# Editing a nanobody against YtxJ

The target is the bacillithiol system redox-active protein YtxJ from a candidate division Zixibacteria bacterium.

Target sequence: MLKDLENIADFDKALQDSRETPVYIYKHSSSCNISRGAWRAVQELSEEKPELQFRRIMVRENRPLSTDIAQKLRVEHQSPQIILINNGVPIWSATHYGITRDTIMGALKILKSGEEES

Starting nanobody, numbered sequentially: DVQLVESGGGLVQPGGSLRLSCAASGRTSDIATMGWFRQAPGKAREFVVAITLGGSGTDAVSLEGRFTISRDNAKNTVYLQINSLRPEDTAVYYCASDVDKEGGIFVLSRAYDYWGQGTLVTVSS

A model of the two together, with the target as the first chain:
Amino acid sequence: MLKDLENIADFDKALQDSRETPVYIYKHSSSCNISRGAWRAVQELSEEKPELQFRRIMVRENRPLSTDIAQKLRVEHQSPQIILINNGVPIWSATHYGITRDTIMGALKILKSGEEES
Amino acid sequence: DVQLVESGGGLVQPGGSLRLSCAASGRTSDIATMGWFRQAPGKAREFVVAITLGGSGTDAVSLEGRFTISRDNAKNTVYLQINSLRPEDTAVYYCASDVDKEGGIFVLSRAYDYWGQGTLVTVSS
């Protein structure tokens, strides 16, 4: 499932949602060829696995939100960038060519392996 | 094999500063993200800060920006600058690294492949 974030209230809701299931925050930039591959991975996963929670930020159209998110999460802003949130806390992030189907699913697997051990 | 060796720990006064180093040796071409974790007495190991091979960094929100990482790829070394030290910063500080050059930054210790033996930082008046 994929939804756009338009404002800080949408982001706060996404953090709250992450208390029930992990949430991916995806910072998208349409002006970069690297974003084409990253976006394809996110889009395909959101369609193939609708239980996965994706939220997209259009960086160029919403620079203030991107900046606020980087400050709140303490994850240095990049675009394209993806951040996996669990219980309101960033647990993984990747940028540019590091955003793939394999890295997105791998991060969730590593998160869930720790939950089983706890 | 990769070996990570921390240095620079010691006793400091509250409000002071300290700089830790972590030098990697061995098969250093395998190293990607490097970072710091810490473990206080009686507490779980916690994430402090990490930096990718490309220089992108993440630090723990609870540490309020007091911990800064820098990296010298030519020396395979990372540095941790700790400012405004508080008694609760007393811990063994561990250097860690992974091998996934495209994999990003995890804040979870189980994602890191190599670990140093740690260096003790004690903050006491």

All structures and binding effects here come from computer prediction, not measurement.

## S56L

Could S56L give the binder a tighter hold on the target?

Prediction: Yes, a tighter hold. In CDR2, Ser56 hydrogen-bonds to target Gln78, whereas Leu56 rests against it. Binder Gly57 also loses a backbone hydrogen bond to target Glu76, so the added packing apparently outweighs the lost bonds. This candidate becomes the running best.

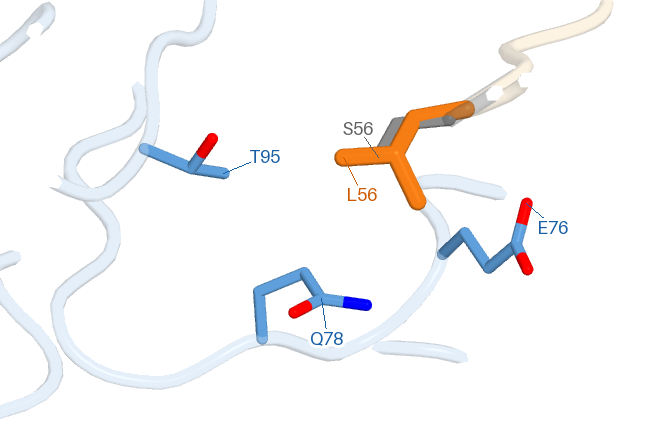
S56L beside target Glu76, Gln78 and Thr95, with the old side chain gray, the new one orange and target residues blue. Only one of the repeated predictions is pictured each time, with dashes for its possible hydrogen bonds; the text counts only contacts that most of the models share.

## R110Q and A111F

How do R110Q and A111F affect binding?

Prediction: Negative, strongly so. In CDR3, Arg110 hydrogen-bonds to target Ser113 and the backbone of Ile110 and Leu111, while binder Ala111 sits against target Ile110. The candidate has no reliable placement, so whether shorter glutamine or bulkier phenylalanine is responsible remains open.

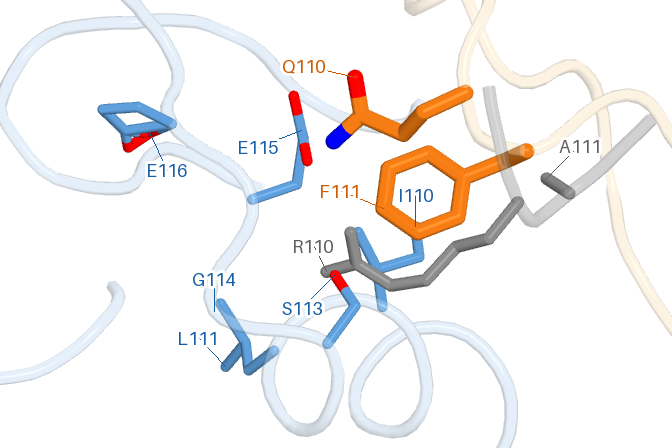
R110Q and A111F near target Ile110, Leu111 and Ser113.

## G55N, G104P and I105V

Would G55N, G104P and I105V make the binder better?

Prediction: Probably not; it looks far worse, with no dependable pose. In the running best, Gly55 grazes target Glu76, Gly104 skirts the Trp92–Ala94 strand, and Ile105 pairs backbones with target Ser93. Rigid proline might disturb that pairing, though its effect is not isolated.

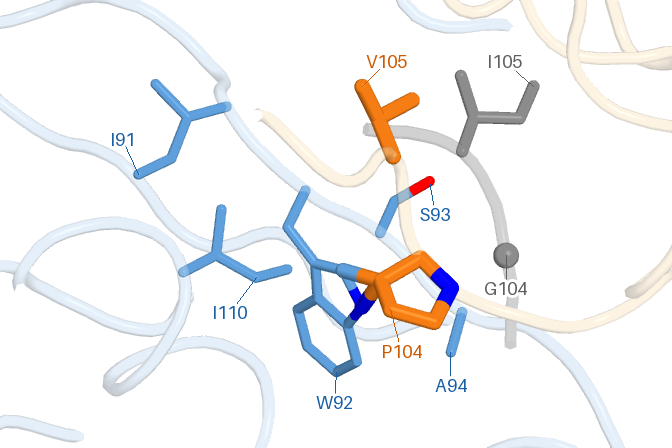
G104P and I105V beside target Trp92, Ser93 and Ala94.

## G57Y, T58R and L108I

Up, down or flat: binding after G57Y, T58R and L108I?

Prediction: Down, sharply. Tyr57 loses glycine's backbone bond to target Glu76. Ile108 keeps target Ile110 but gives up leucine's contacts with Ile91 and Leu111, and binder Asp59 and Val61 lose packing too. Arg58 reaches further than threonine, touching target Val75 and bonding to Pro90's backbone, apparently without compensating.

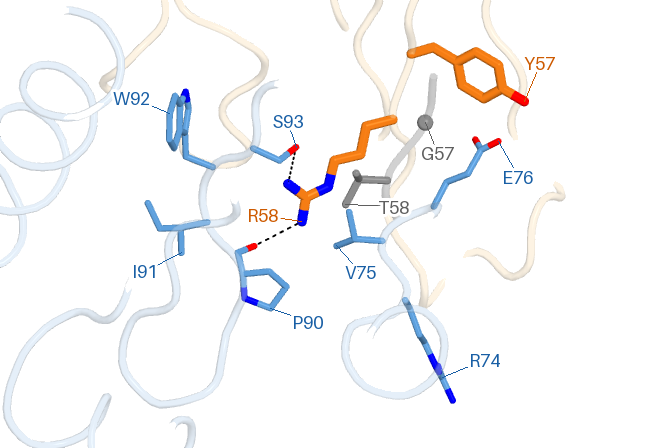
T58R and G57Y near target Val75, Glu76 and Pro90.

## G57T, E102G and V107L

What happens to affinity when G57T, E102G and V107L are introduced?

Prediction: Affinity rises. Thr57 preserves the backbone bond to target Glu76, and binder position 102 remains peripheral. Leu107 keeps valine's grip on target Ile91 and extends to Pro90. This added nonpolar contact may help, although Gly103 loses a bond to target Trp92 and two residues slip off target Ile110. All three edits enter the running best.

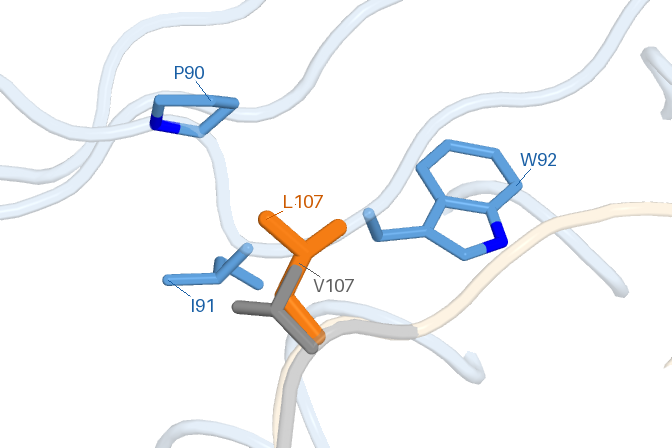
V107L beside target Pro90, Ile91 and Trp92.

## L56F, G104T and L108N

Do L56F, G104T and L108N hurt binding?

Prediction: Yes, badly, and no trustworthy pose emerges. Leu56 lies against target Glu76, Gln78 and Thr95, Gly104 skims Ser93 and Ala94, and Leu108 covers Ile91 and Leu111. Polar asparagine may suit that last, greasy patch poorly, but added bulk at 56 or 104 could also matter.

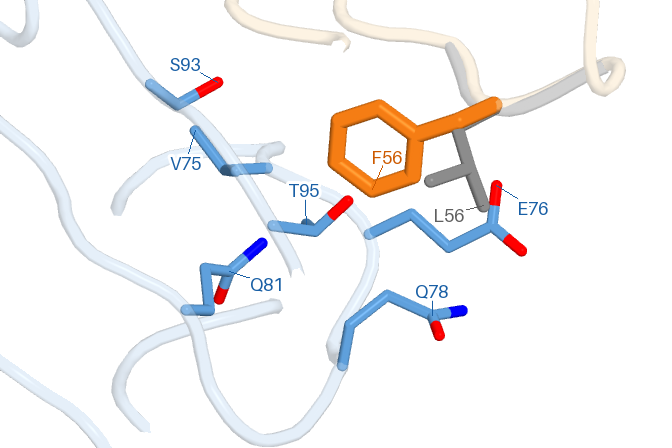
L56F laid onto the earlier design's pose, near target Glu76, Gln78 and Thr95.

## G102H and R110W

Could G102H and R110W tighten the binder's hold?

Prediction: Yes, a tighter hold. Trp110 trades arginine's hydrogen bonds for broad packing on target Ile110, Leu111 and Gly114, while His102, like glycine, makes only glancing contact. The pose shifts: binder Gly54 and Leu56 engage target Tyr97, and Asp59 replaces Thr57 in bonding to Glu76. The gain could come from either region. Both edits are kept.

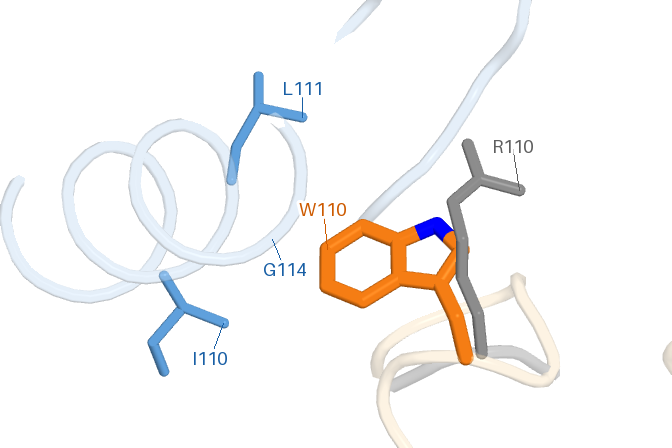
R110W near target Ile110, Leu111 and Gly114, with the old binder laid onto the new pose.

## T57R, D100S, G104S and F106L

What effect do T57R, D100S, G104S and F106L have on binding?

Prediction: Negative, by a wide margin. Phe106 spans target Ile91, Trp92, Ala107 and Ile110, whereas Leu106 retains only Trp92, suggesting an underfilled hydrophobic patch. Positions 100 and 104 make little contact before or after. The pose shifts away from target Tyr97, and new salt bridges, from Arg57 to target Glu76 and Asp59 to target Arg74, do not rescue it.

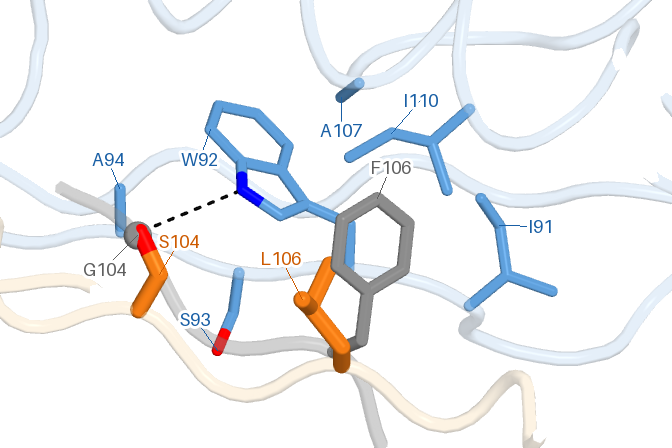
F106L and G104S near target Ile91, Trp92, Ala107 and Ile110.

## L56N, H102L, F106Y and W110R

Would L56N, H102L, F106Y and W110R improve the binder?

Prediction: Probably, yes. Tyr106 keeps a ring against target Trp92 and Ile110 and adds a hydrogen bond to target Gly106's backbone. Leu102 gains packing on target Asp102, and Arg110 covers less surface than tryptophan but bonds to target Ile110's backbone. Asn56 gives up leucine's packing on target Tyr97. The new hydrogen bonds plausibly help, though no edit can be credited alone. All four join the running best.

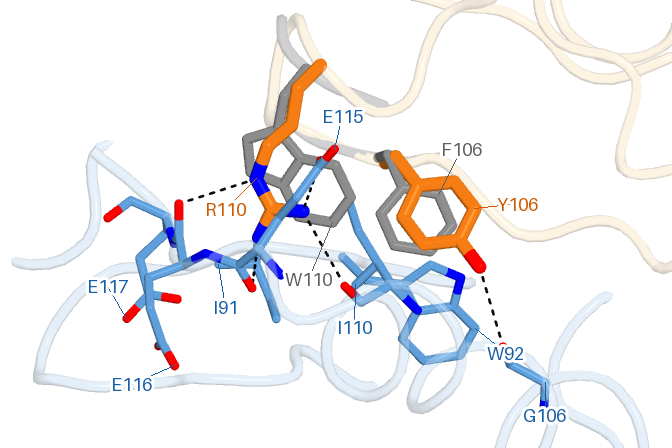
F106Y and W110R near target Trp92, Gly106 and Ile110.

## G104K, Y106K and R110V

Is binding up, down or flat after G104K, Y106K and R110V?

Prediction: Far down, with no credible pose. The edits remove Tyr106's ring and Arg110's reach, along with their hydrogen bonds to the target helix. They also put two charged lysines near target Trp92, probably a poor match for its aromatic surface.

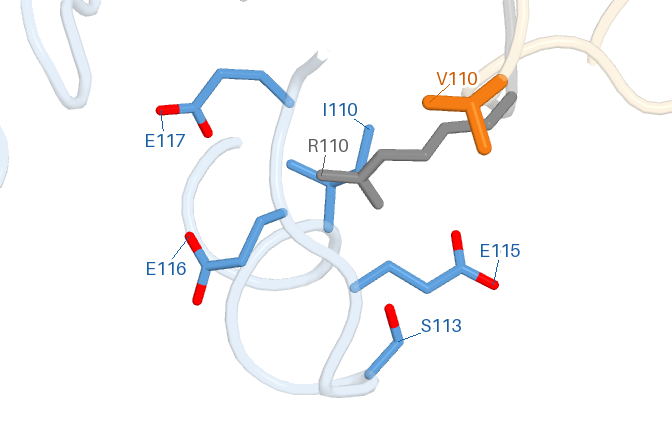
R110V laid onto the earlier design's pose, near target Ile110 and Ser113.

## T58L, L107K and R110N

What happens to affinity with T58L, L107K and R110N?

Prediction: Affinity falls steeply, and the binder's placement is uncertain. In the running best, Thr58 meets target Ser93, Leu107 covers Pro90, Ile91 and Trp92, and Arg110 bonds to target Ile110. Lysine on the nonpolar strand is one suspect, and the shorter asparagine is another.

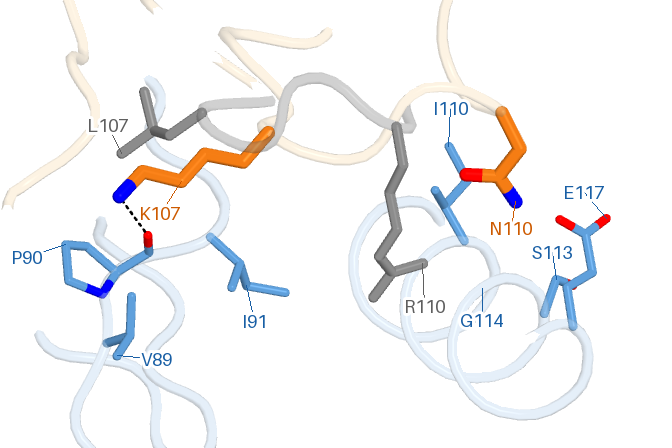
L107K and R110N near target Pro90, Ile91 and Ile110.

## L102I, G103I, G104L and Y106W

Do L102I, G103I, G104L and Y106W weaken binding?

Prediction: Yes, greatly. Ile102 moves from target Asp102 to Gly98, Ile103 only brushes the target, and Leu104 adds packing on Trp92 and Ala94. Trp106 gains target Ala107 but lacks tyrosine's hydrogen bond. The pose shifts, breaking binder Glu46's salt bridge to target Arg74. Replacing both glycines may stop CDR3 from settling as before.

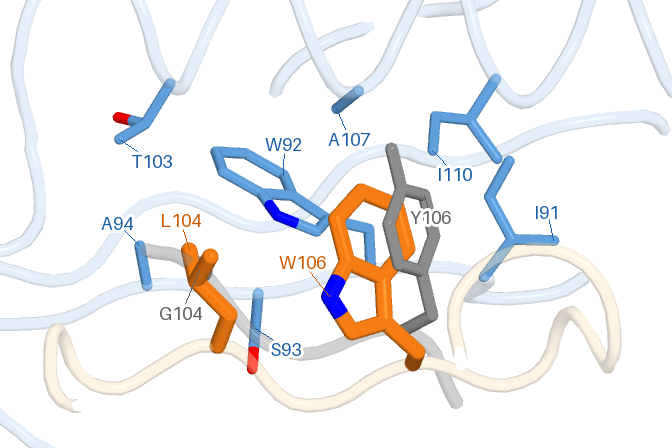
Y106W and G104L near target Trp92, Ala94, Ala107 and Ile110.

## L107Q and A111T

Could L107Q and A111T give a tighter hold?

Prediction: No, a much looser one. Gln107 keeps the backbone pairing with target Ile91 and adds a bond to Ser93, but loses leucine's packing on Pro90, Ile91 and Trp92. Thr111 touches target Ile110 just as alanine does, making the lost nonpolar cover the likelier cause. Binder Thr58 and Leu102 also lose their packing.

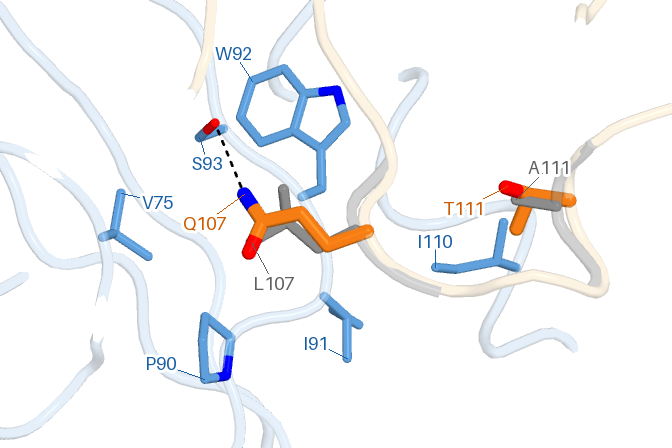
L107Q and A111T near target Pro90, Ile91, Ser93 and Ile110.

## T58K, D59Y, L108I and R110A

How do T58K, D59Y, L108I and R110A affect binding?

Prediction: Negative, severely. The edits alter both contact loops: Thr58 and Asp59 meet target Ser93 and Glu76, while Leu108 and Arg110 press on target Ile110. Alanine cannot supply arginine's side-chain hydrogen bond, but without a convincing pose the cause stays unresolved.

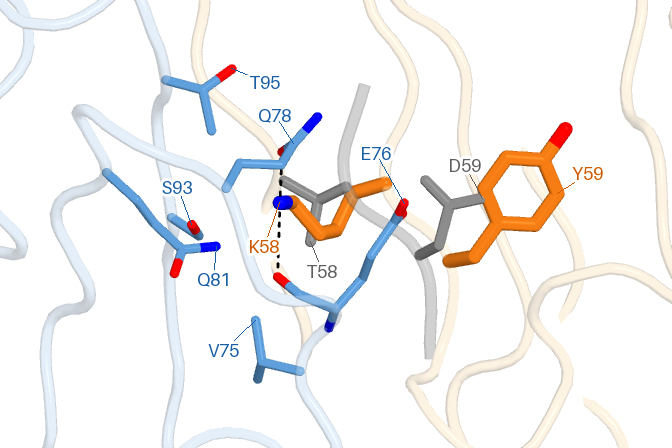
T58K and D59Y near target Val75, Glu76 and Ser93.

## L102K

Would L102K make the binder better?

Prediction: Probably not; it looks far worse. Leu102 leans on target Asp102, whereas Lys102 forms no salt bridge there and merely grazes Thr103. Binder Val61 and Tyr106 lose hydrogen bonds, and Leu108 leaves target Ile110. Leucine may help seat this version of CDR3, although earlier designs manage with little contact here.

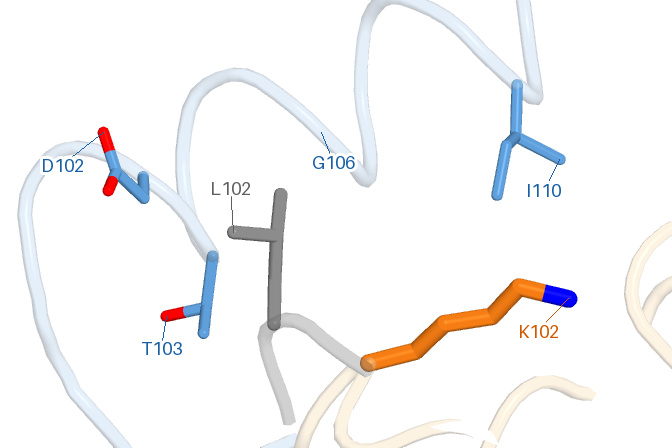
L102K near target Asp102 and Thr103.

## What the target wants

The best design carries S56N, G57T, E102L, F106Y and V107L. It is predicted to bind far better than the start, with a confidently modelled interface.

Final sequence: DVQLVESGGGLVQPGGSLRLSCAASGRTSDIATMGWFRQAPGKAREFVVAITLGGNTTDAVSLEGRFTISRDNAKNTVYLQINSLRPEDTAVYYCASDVDKLGGIYLLSRAYDYWGQGTLVTVSS

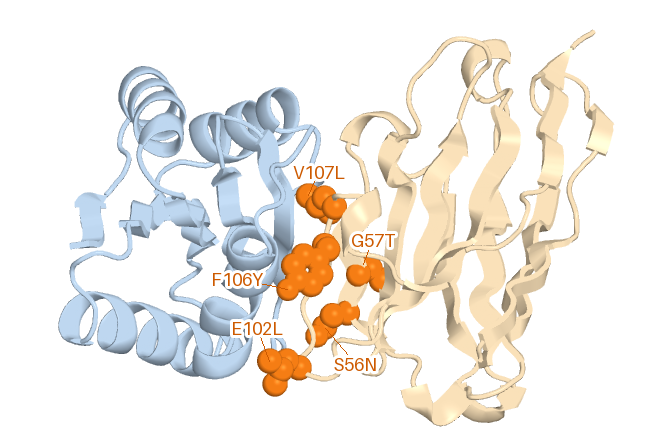
The final complex, with the target pale blue, the binder pale orange and side chains that differ from the start as orange spheres.

The predictions favor a CDR3 that pairs backbones with target Ile91 and Ser93, through binder positions 107 and 105, and covers the neighboring hydrophobic surface. That means an aromatic ring at 106, with tyrosine also able to bond to the helix, and leucines at 107 and 108. Large arginine or tryptophan suits 110, beside a small Ala111, and leucine is preferred to lysine at 102. On the other flank, binder Glu46 supplies a salt bridge to target Arg74, while Val61 and Asp59 pair backbones with Arg74 and Glu76.

The predictions disfavor polar replacements at 107 and 108, smaller residues at 106 and 110, and replacing Gly104, although these warnings all rest on combined edits. Extra hydrogen bonds or salt bridges do not appear to make up for lost hydrophobic packing in CDR3.